# Nanobody design against a Selenoprotein W-related protein

The target is the Selenoprotein W-related protein from Alicyclobacillus.

Target sequence: MADGVSLRIEYCTSCGFLSVAMRVAEELLNRYRSGIAKLVFVPHFGDGSFDVYLDDECIFSKHEQGRFPERMEICEILEPYIRLI

Starting nanobody, numbered sequentially along the chain: QVQLQESGGGLVQAGGSLRLSCAASGSISSFNVIGWYRQAPGKQRELVAAILRRGKTSYANSVKGRFTISRDNAANTVYLQMNSLKPEDTAVYYCNVLSYSSSRGRQNYWGQGTQVTVSS

Every structure and effect described here is a computed prediction, with no binding measurements behind it.

## 1. Val33Ile and Leu52Phe

With Val33Ile in CDR1 and Leu52Phe in CDR2, the candidate ranks far lower than the starting design, our baseline. Originally both side chains lie against the target's helical Ile77, and Val33 also meets Pro80. The candidate has no reliable pose, so its contacts cannot be read. Both replacements stay hydrophobic but add volume, which suggests crowding.

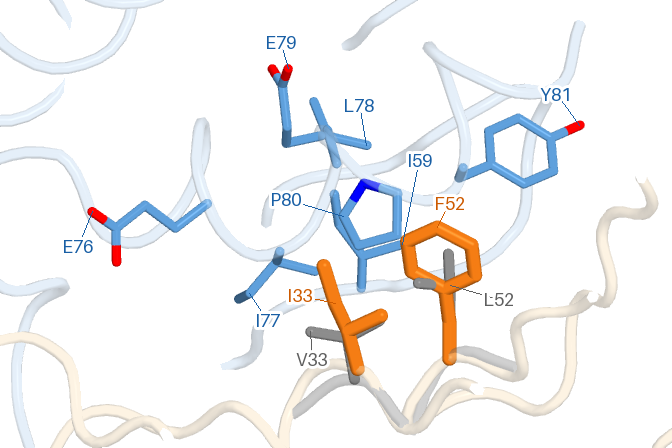
Val33Ile and Leu52Phe laid onto the earlier pose near target Ile77 and Pro80, with old side chains gray, new ones orange and target residues blue. Here and below, any dashes link polar atoms that lie close in one sampled model; a bond that most other predictions lack is treated as absent in the text.

## 2. Val33Ile

On its own, Val33Ile ranks lower than the baseline. Valine rests on target Ile77 and Pro80, whereas the isoleucine variant cannot be placed with confidence. One extra methylene is enough to hurt, so I infer a snug fit here. The drop is smaller than before, implying that Leu52Phe adds a cost of its own. Valine stays.

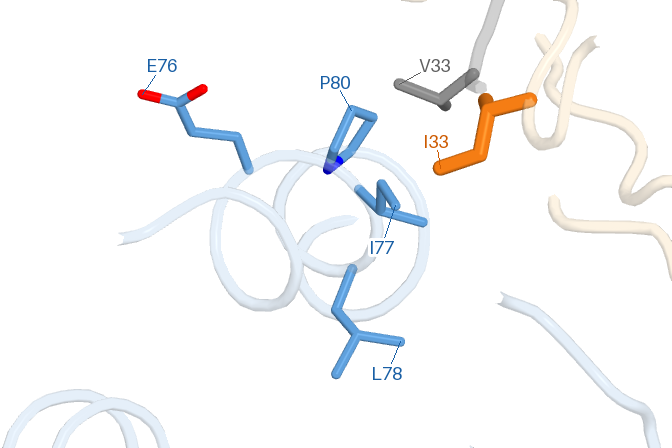
Val33Ile beside target Glu76, Ile77, Leu78 and Pro80.

## 3. Arg54Asn and Leu98Tyr

Pairing Arg54Asn in CDR2 with Leu98Tyr in CDR3 gives a candidate that ranks far lower. In the baseline, Arg54 lies against target Cys58 and forms a salt bridge with Glu64, while Leu98 touches target Glu76. No dependable pose emerges for the variant. Short, neutral asparagine cannot replace that salt bridge, a plausible cause, though tyrosine may share the blame.

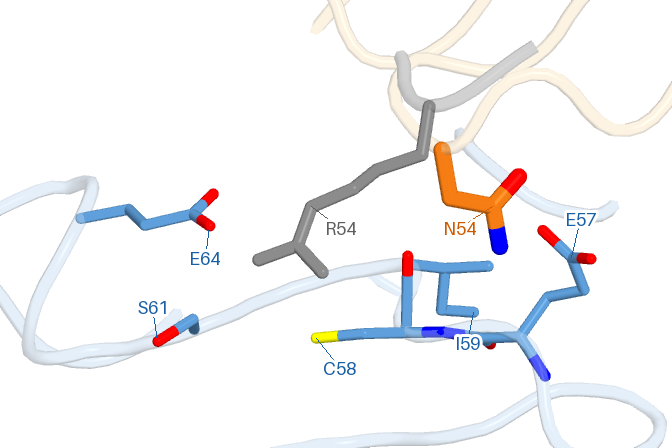
Arg54Asn laid onto the earlier pose, near target Cys58 and Glu64.

## 4. Ser58Ala and Tyr59Ser

The CDR2 substitutions Ser58Ala and Tyr59Ser rank far higher, and both enter the baseline. Alanine sits against target Tyr81 and Leu84 just as serine did, and position 59 only grazes Leu84 with either side chain. The contacts therefore do not explain the gain. My reading is that a methyl suits this nonpolar patch better than a hydroxyl, which is costly to bury, but the two changes are not separated.

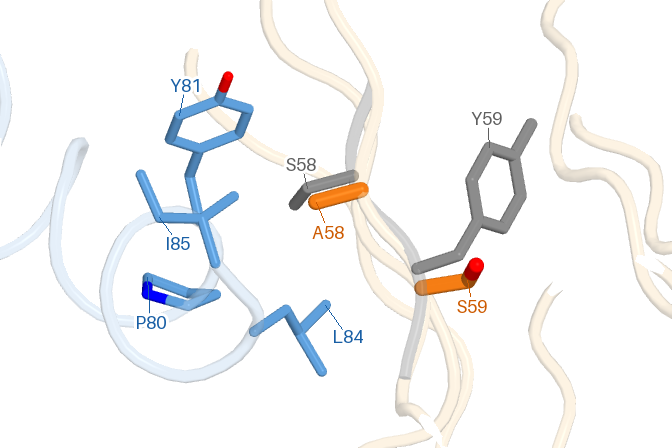
Ser58Ala and Tyr59Ser beside target Pro80, Tyr81, Leu84 and Ile85.

## 5. Lys56Tyr and Ala58Tyr

Next come Lys56Tyr and Ala58Tyr in CDR2, which together rank far lower. Baseline Lys56 runs along target Asp55, Glu57 and Tyr81, with a backbone hydrogen bond to Glu57, and Ala58 nestles against Tyr81 and Leu84. The candidate's placement is too uncertain to interpret. It loses a positive charge beside acidic residues and puts a ring where a methyl sat, and either could be damaging.

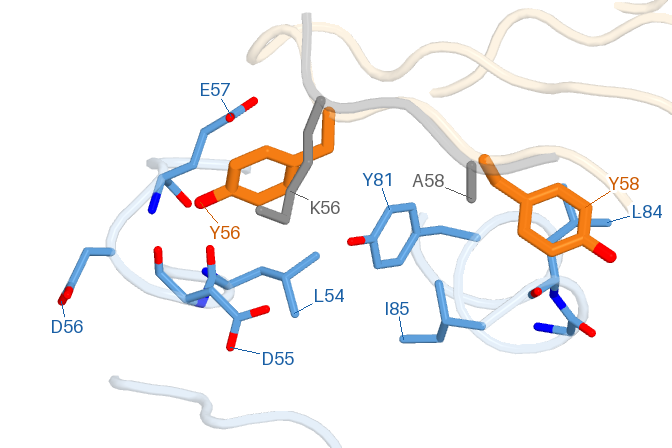
Lys56Tyr and Ala58Tyr laid onto the earlier pose, near target Asp55, Glu57, Tyr81 and Leu84.

## 6. Leu98Phe

Leu98Phe in CDR3 ranks higher and is carried forward. Leucine touches target Glu76; phenylalanine keeps that contact and also reaches Ile77. The broader ring probably covers more of the helix's nonpolar surface. Evidently there is room for an aromatic here, which points toward Arg54Asn or the tyrosine hydroxyl as the difficulty in candidate 3.

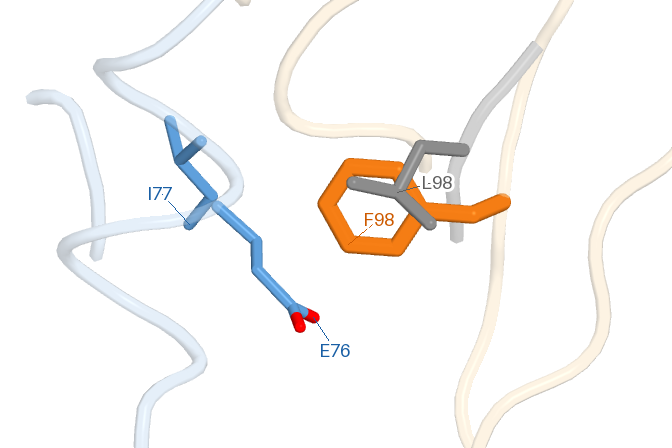
Leu98Phe against target Glu76 and Ile77.

## 7. Lys56Asn and Arg104Ser

This candidate combines Lys56Asn in CDR2 with Arg104Ser in CDR3, and it ranks far lower. In the present baseline, Lys56 forms a salt bridge with target Asp55 and lies across Leu54, Glu57 and Tyr81. Asparagine keeps the backbone bond to Glu57, adds another hydrogen bond there and still meets Tyr81, but gives up Asp55 and Leu54. Elsewhere, the binder's Leu52 picks up target Glu57, and its Tyr100 trades a hydrogen bond to Glu76 for simple packing.

Position 104 has no stable contact in either form, so I suspect the loss of lysine's charge and reach. Removing the arginine could still weaken long-range attraction to this acidic face.

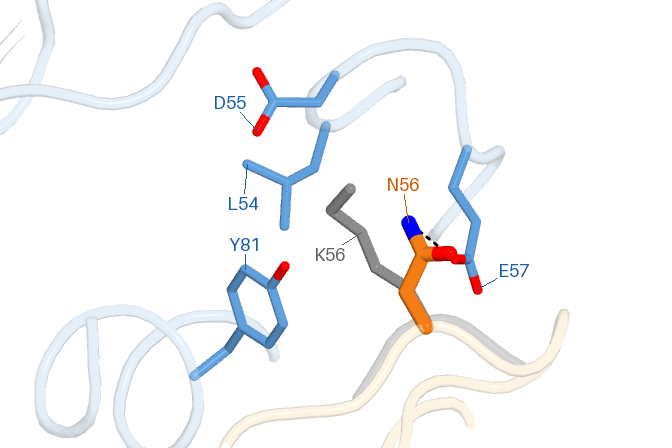
Lys56Asn beside target Leu54, Asp55, Glu57 and Tyr81.

## 8. Tyr100Phe and Arg106Lys

Two conservative CDR3 substitutions, Tyr100Phe and Arg106Lys, rank higher and become part of the baseline. Tyr100 lies on target Glu70 and Glu73 and hydrogen-bonds to Glu76. Phenylalanine gives up that bond but packs against all these glutamates, presumably along their aliphatic stems. Lysine preserves arginine's packing and salt bridge with Glu76, and the binder's Ser102 gains a backbone hydrogen bond to target Glu70. The tyrosine hydroxyl appears dispensable, although neither substitution can claim the gain alone.

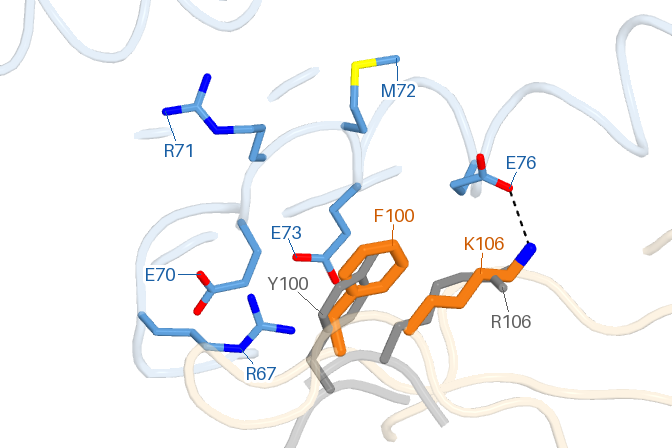
Tyr100Phe and Arg106Lys near target Glu70, Glu73 and Glu76.

## 9. Ser59Ala

Ser59Ala in CDR2 leaves the ranking essentially unchanged, so the baseline keeps serine. Either side chain only brushes target Leu84. The hydroxyl seems to contribute little at this peripheral position.

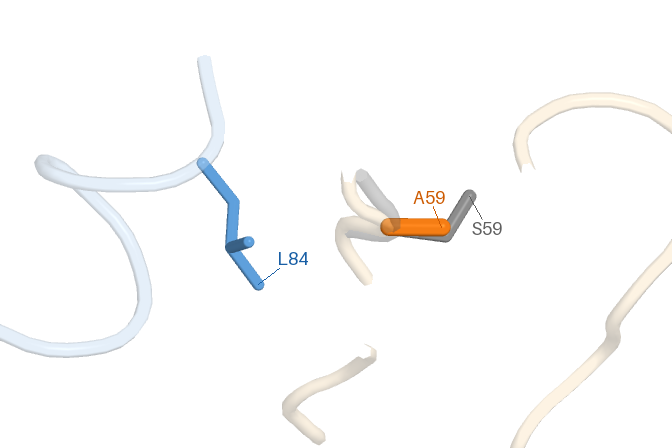
Ser59Ala near target Leu84.

## 10. Ser101Arg

With Ser101Arg in CDR3, the design ranks lower. Serine scarcely reaches target Glu70. Arginine forms a salt bridge with it, but also presses against the target's positively charged Arg67. Meanwhile, binder Val33 and Phe98 lose target Ile77, and binder Ala50 loses Pro80, while Lys56 gains packing on target Asp55. Repulsion and poorer seating on the helix probably outweigh the new ion pair.

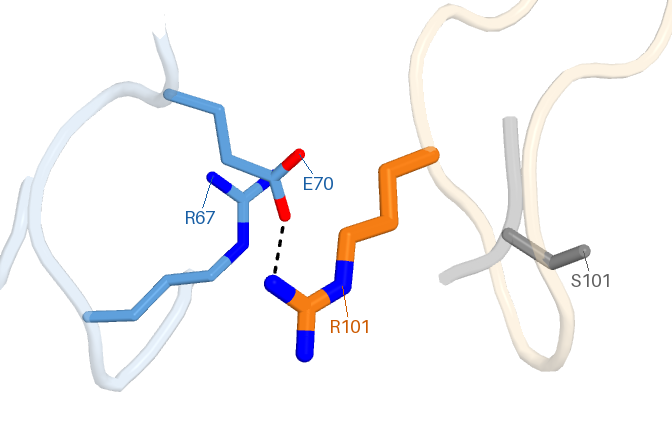
Ser101Arg near target Arg67 and Glu70, with the old binder laid onto the new pose.

## 11. Ser30Gly and Gly55Asp

Ser30Gly in CDR1 and Gly55Asp in CDR2 rank about level with the baseline and are not adopted. Position 30 bonds to target Gln65 through its backbone, which glycine does equally well. Asp55 of the binder loses glycine's backbone bond to target Glu57 and finds no lasting contact. Its neighbors Arg54 and Lys56 lose their backbone bonds to Glu57 too, Arg54 also stops packing there, and Arg53 gains contact with target Ile59. The contacts do not explain why this loosening costs so little.

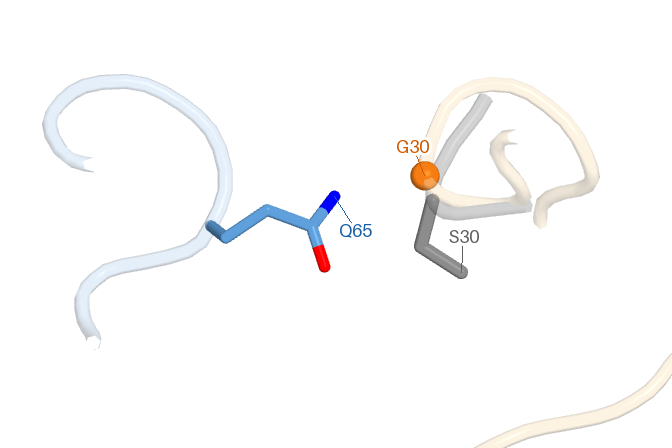
Ser30Gly beside target Gln65.

## 12. Ala58Ser and Ser102Gly

Combining Ala58Ser in CDR2 with Ser102Gly in CDR3 yields a candidate that ranks far lower. Serine retains alanine's contacts with target Tyr81 and Leu84, while Gly102 loses the backbone bond to target Glu70 and hardly touches it. The result mirrors candidate 4 and fits the idea that a hydroxyl is unwelcome at position 58. Glycine may also loosen CDR3, so the attribution remains tentative.

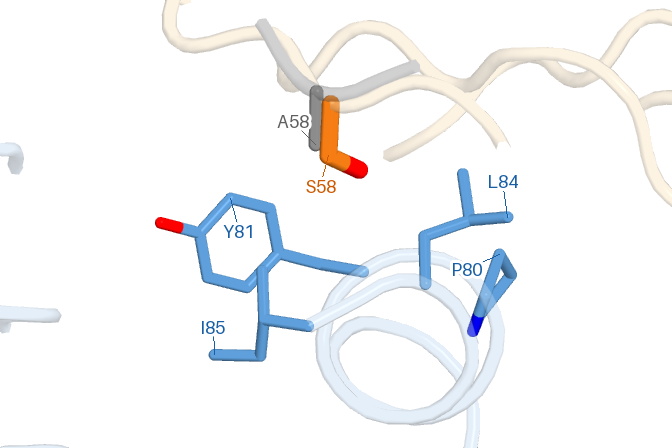
Ala58Ser beside target Pro80, Tyr81, Leu84 and Ile85.

## 13. Leu52Gln and Lys106Asp

Leu52Gln in CDR2 together with Lys106Asp in CDR3 ranks far lower. The nanobody adopts a different pose. Position 52 moves from target Tyr81 to Glu76, and position 106 abandons its salt bridge with Glu76 for one with target Arg31, uncomfortably close to Glu79. Making a hydrophobic contact polar while reversing a complementary charge probably undermines the original binding mode.

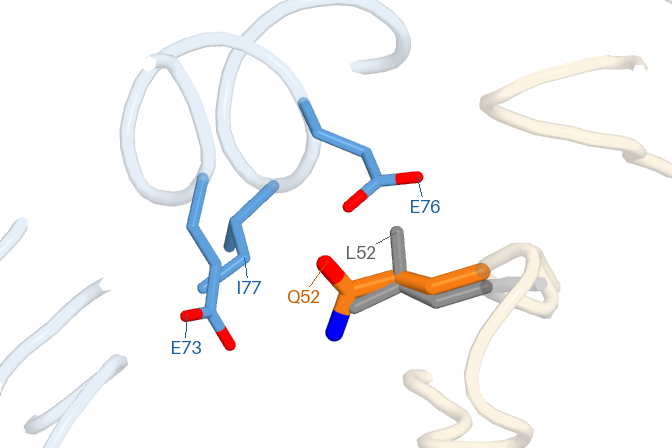
Leu52Gln near target Glu73, Glu76 and Ile77, with the old binder laid onto the new pose.

## 14. Gly55His and Ser101His

For Gly55His in CDR2 and Ser101His in CDR3, the ranking is much the same, and the baseline stands. His55 keeps the backbone bond to target Glu57, and His101, like serine, only skims target Glu70. Both sites seem to have room for a largely neutral ring. The binder's Ser102 loses its bond to Glu70 without evident penalty, which makes that bond a less likely explanation for candidate 12.

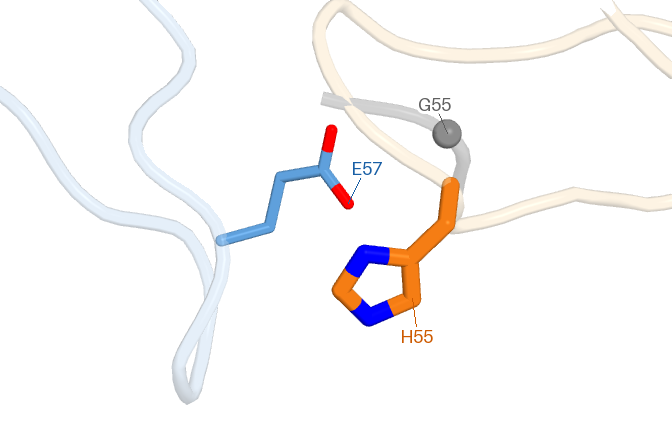
Gly55His beside target Glu57.

## 15. Ala58Thr and Ser59Tyr

The CDR2 pair Ala58Thr and Ser59Tyr ranks far lower. Threonine still contacts target Tyr81 and Leu84, and tyrosine, like serine, just grazes Leu84. However, binder Ala50 comes away from target Pro80 and Leu52 from Tyr81, while Phe100 gains target Met72. A branched, polar residue at 58 may prop CDR2 off the helix, though the restored tyrosine could also contribute.

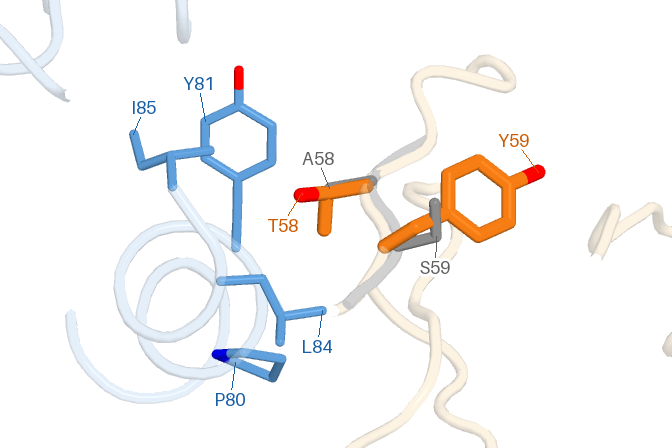
Ala58Thr and Ser59Tyr beside target Pro80, Tyr81, Leu84 and Ile85.

## 16. Lys56Phe and Ser101Lys

With Lys56Phe in CDR2 and Ser101Lys in CDR3, the candidate ranks far lower. Phenylalanine covers target Leu54, Asp55, Glu57 and Tyr81 and keeps the backbone bond to Glu57, but cannot form lysine's salt bridge with Asp55. Lys101 behaves like the earlier arginine, pairing with target Glu70 while crowding Arg67. The binder also loses Ala50's packing on Pro80, Lys106's packing on Glu76 and Ser102's bond to Glu70. I read this as a charge removed where it helps and added where it meets repulsion.

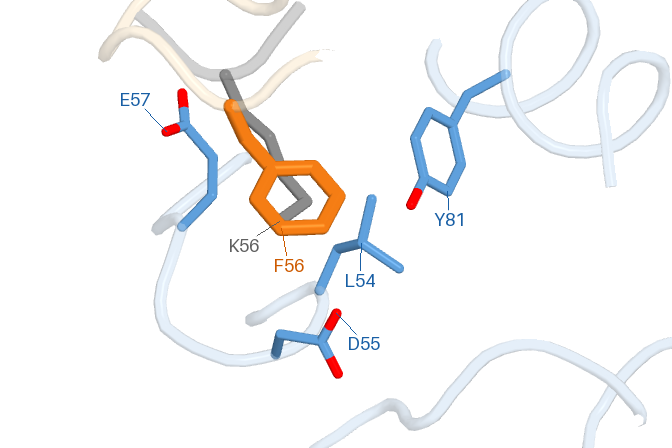
Lys56Phe beside target Leu54, Asp55, Glu57 and Tyr81.

## What this target wants

The best design is candidate 8, carrying Ser58Ala, Tyr59Ser, Leu98Phe, Tyr100Phe and Arg106Lys. It ranks far higher than the start, with a confidently predicted interface.

Final sequence: QVQLQESGGGLVQAGGSLRLSCAASGSISSFNVIGWYRQAPGKQRELVAAILRRGKTASANSVKGRFTISRDNAANTVYLQMNSLKPEDTAVYYCNVFSFSSSRGKQNYWGQGTQVTVSS

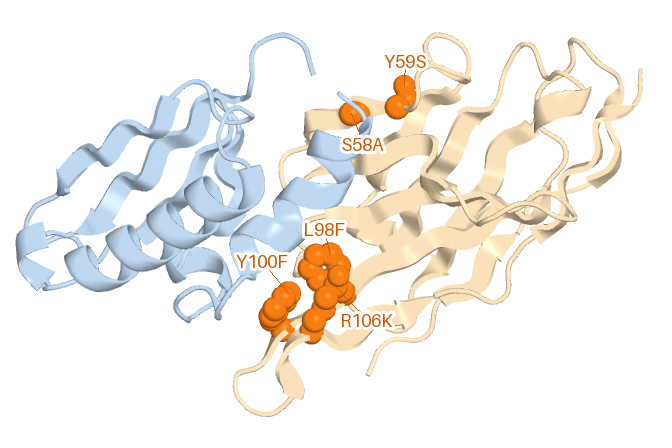
The final complex, with the target pale blue, the binder pale orange and side chains that differ from the start as orange spheres.

The predictions favor close nonpolar packing on the target helix bearing Ile77, Pro80, Tyr81 and Leu84. The binder supplies it through Val33, framework Leu47, Ala50, Leu52 and Ala58, with Asn32 alongside. Valine is preferred over isoleucine at 33, and alanine looks best at 58, though that position is never varied alone. In CDR3, phenylalanine suits position 98, against target Glu76 and Ile77, and appears to suit 100, across Glu70, Glu73 and Glu76.

Around this core, the predictions favor long, positive side chains facing the target's acids: Arg53 and Arg54 at Glu64, Lys56 at Asp55, and Lys106 at Glu76. Binder positions 30 and 55, which bond through the backbone, tolerate the replacements tried, and 59 accepts serine or alanine.

The changes to avoid, often inferred from paired substitutions, are extra bulk at 33, 52 or 58, polar groups at 52 or 58, and loss of positive charge at 54, 56 or 106. Adding positive charge at 101, where the target's Arg67 lies close to Glu70, is also predicted to be unfavorable.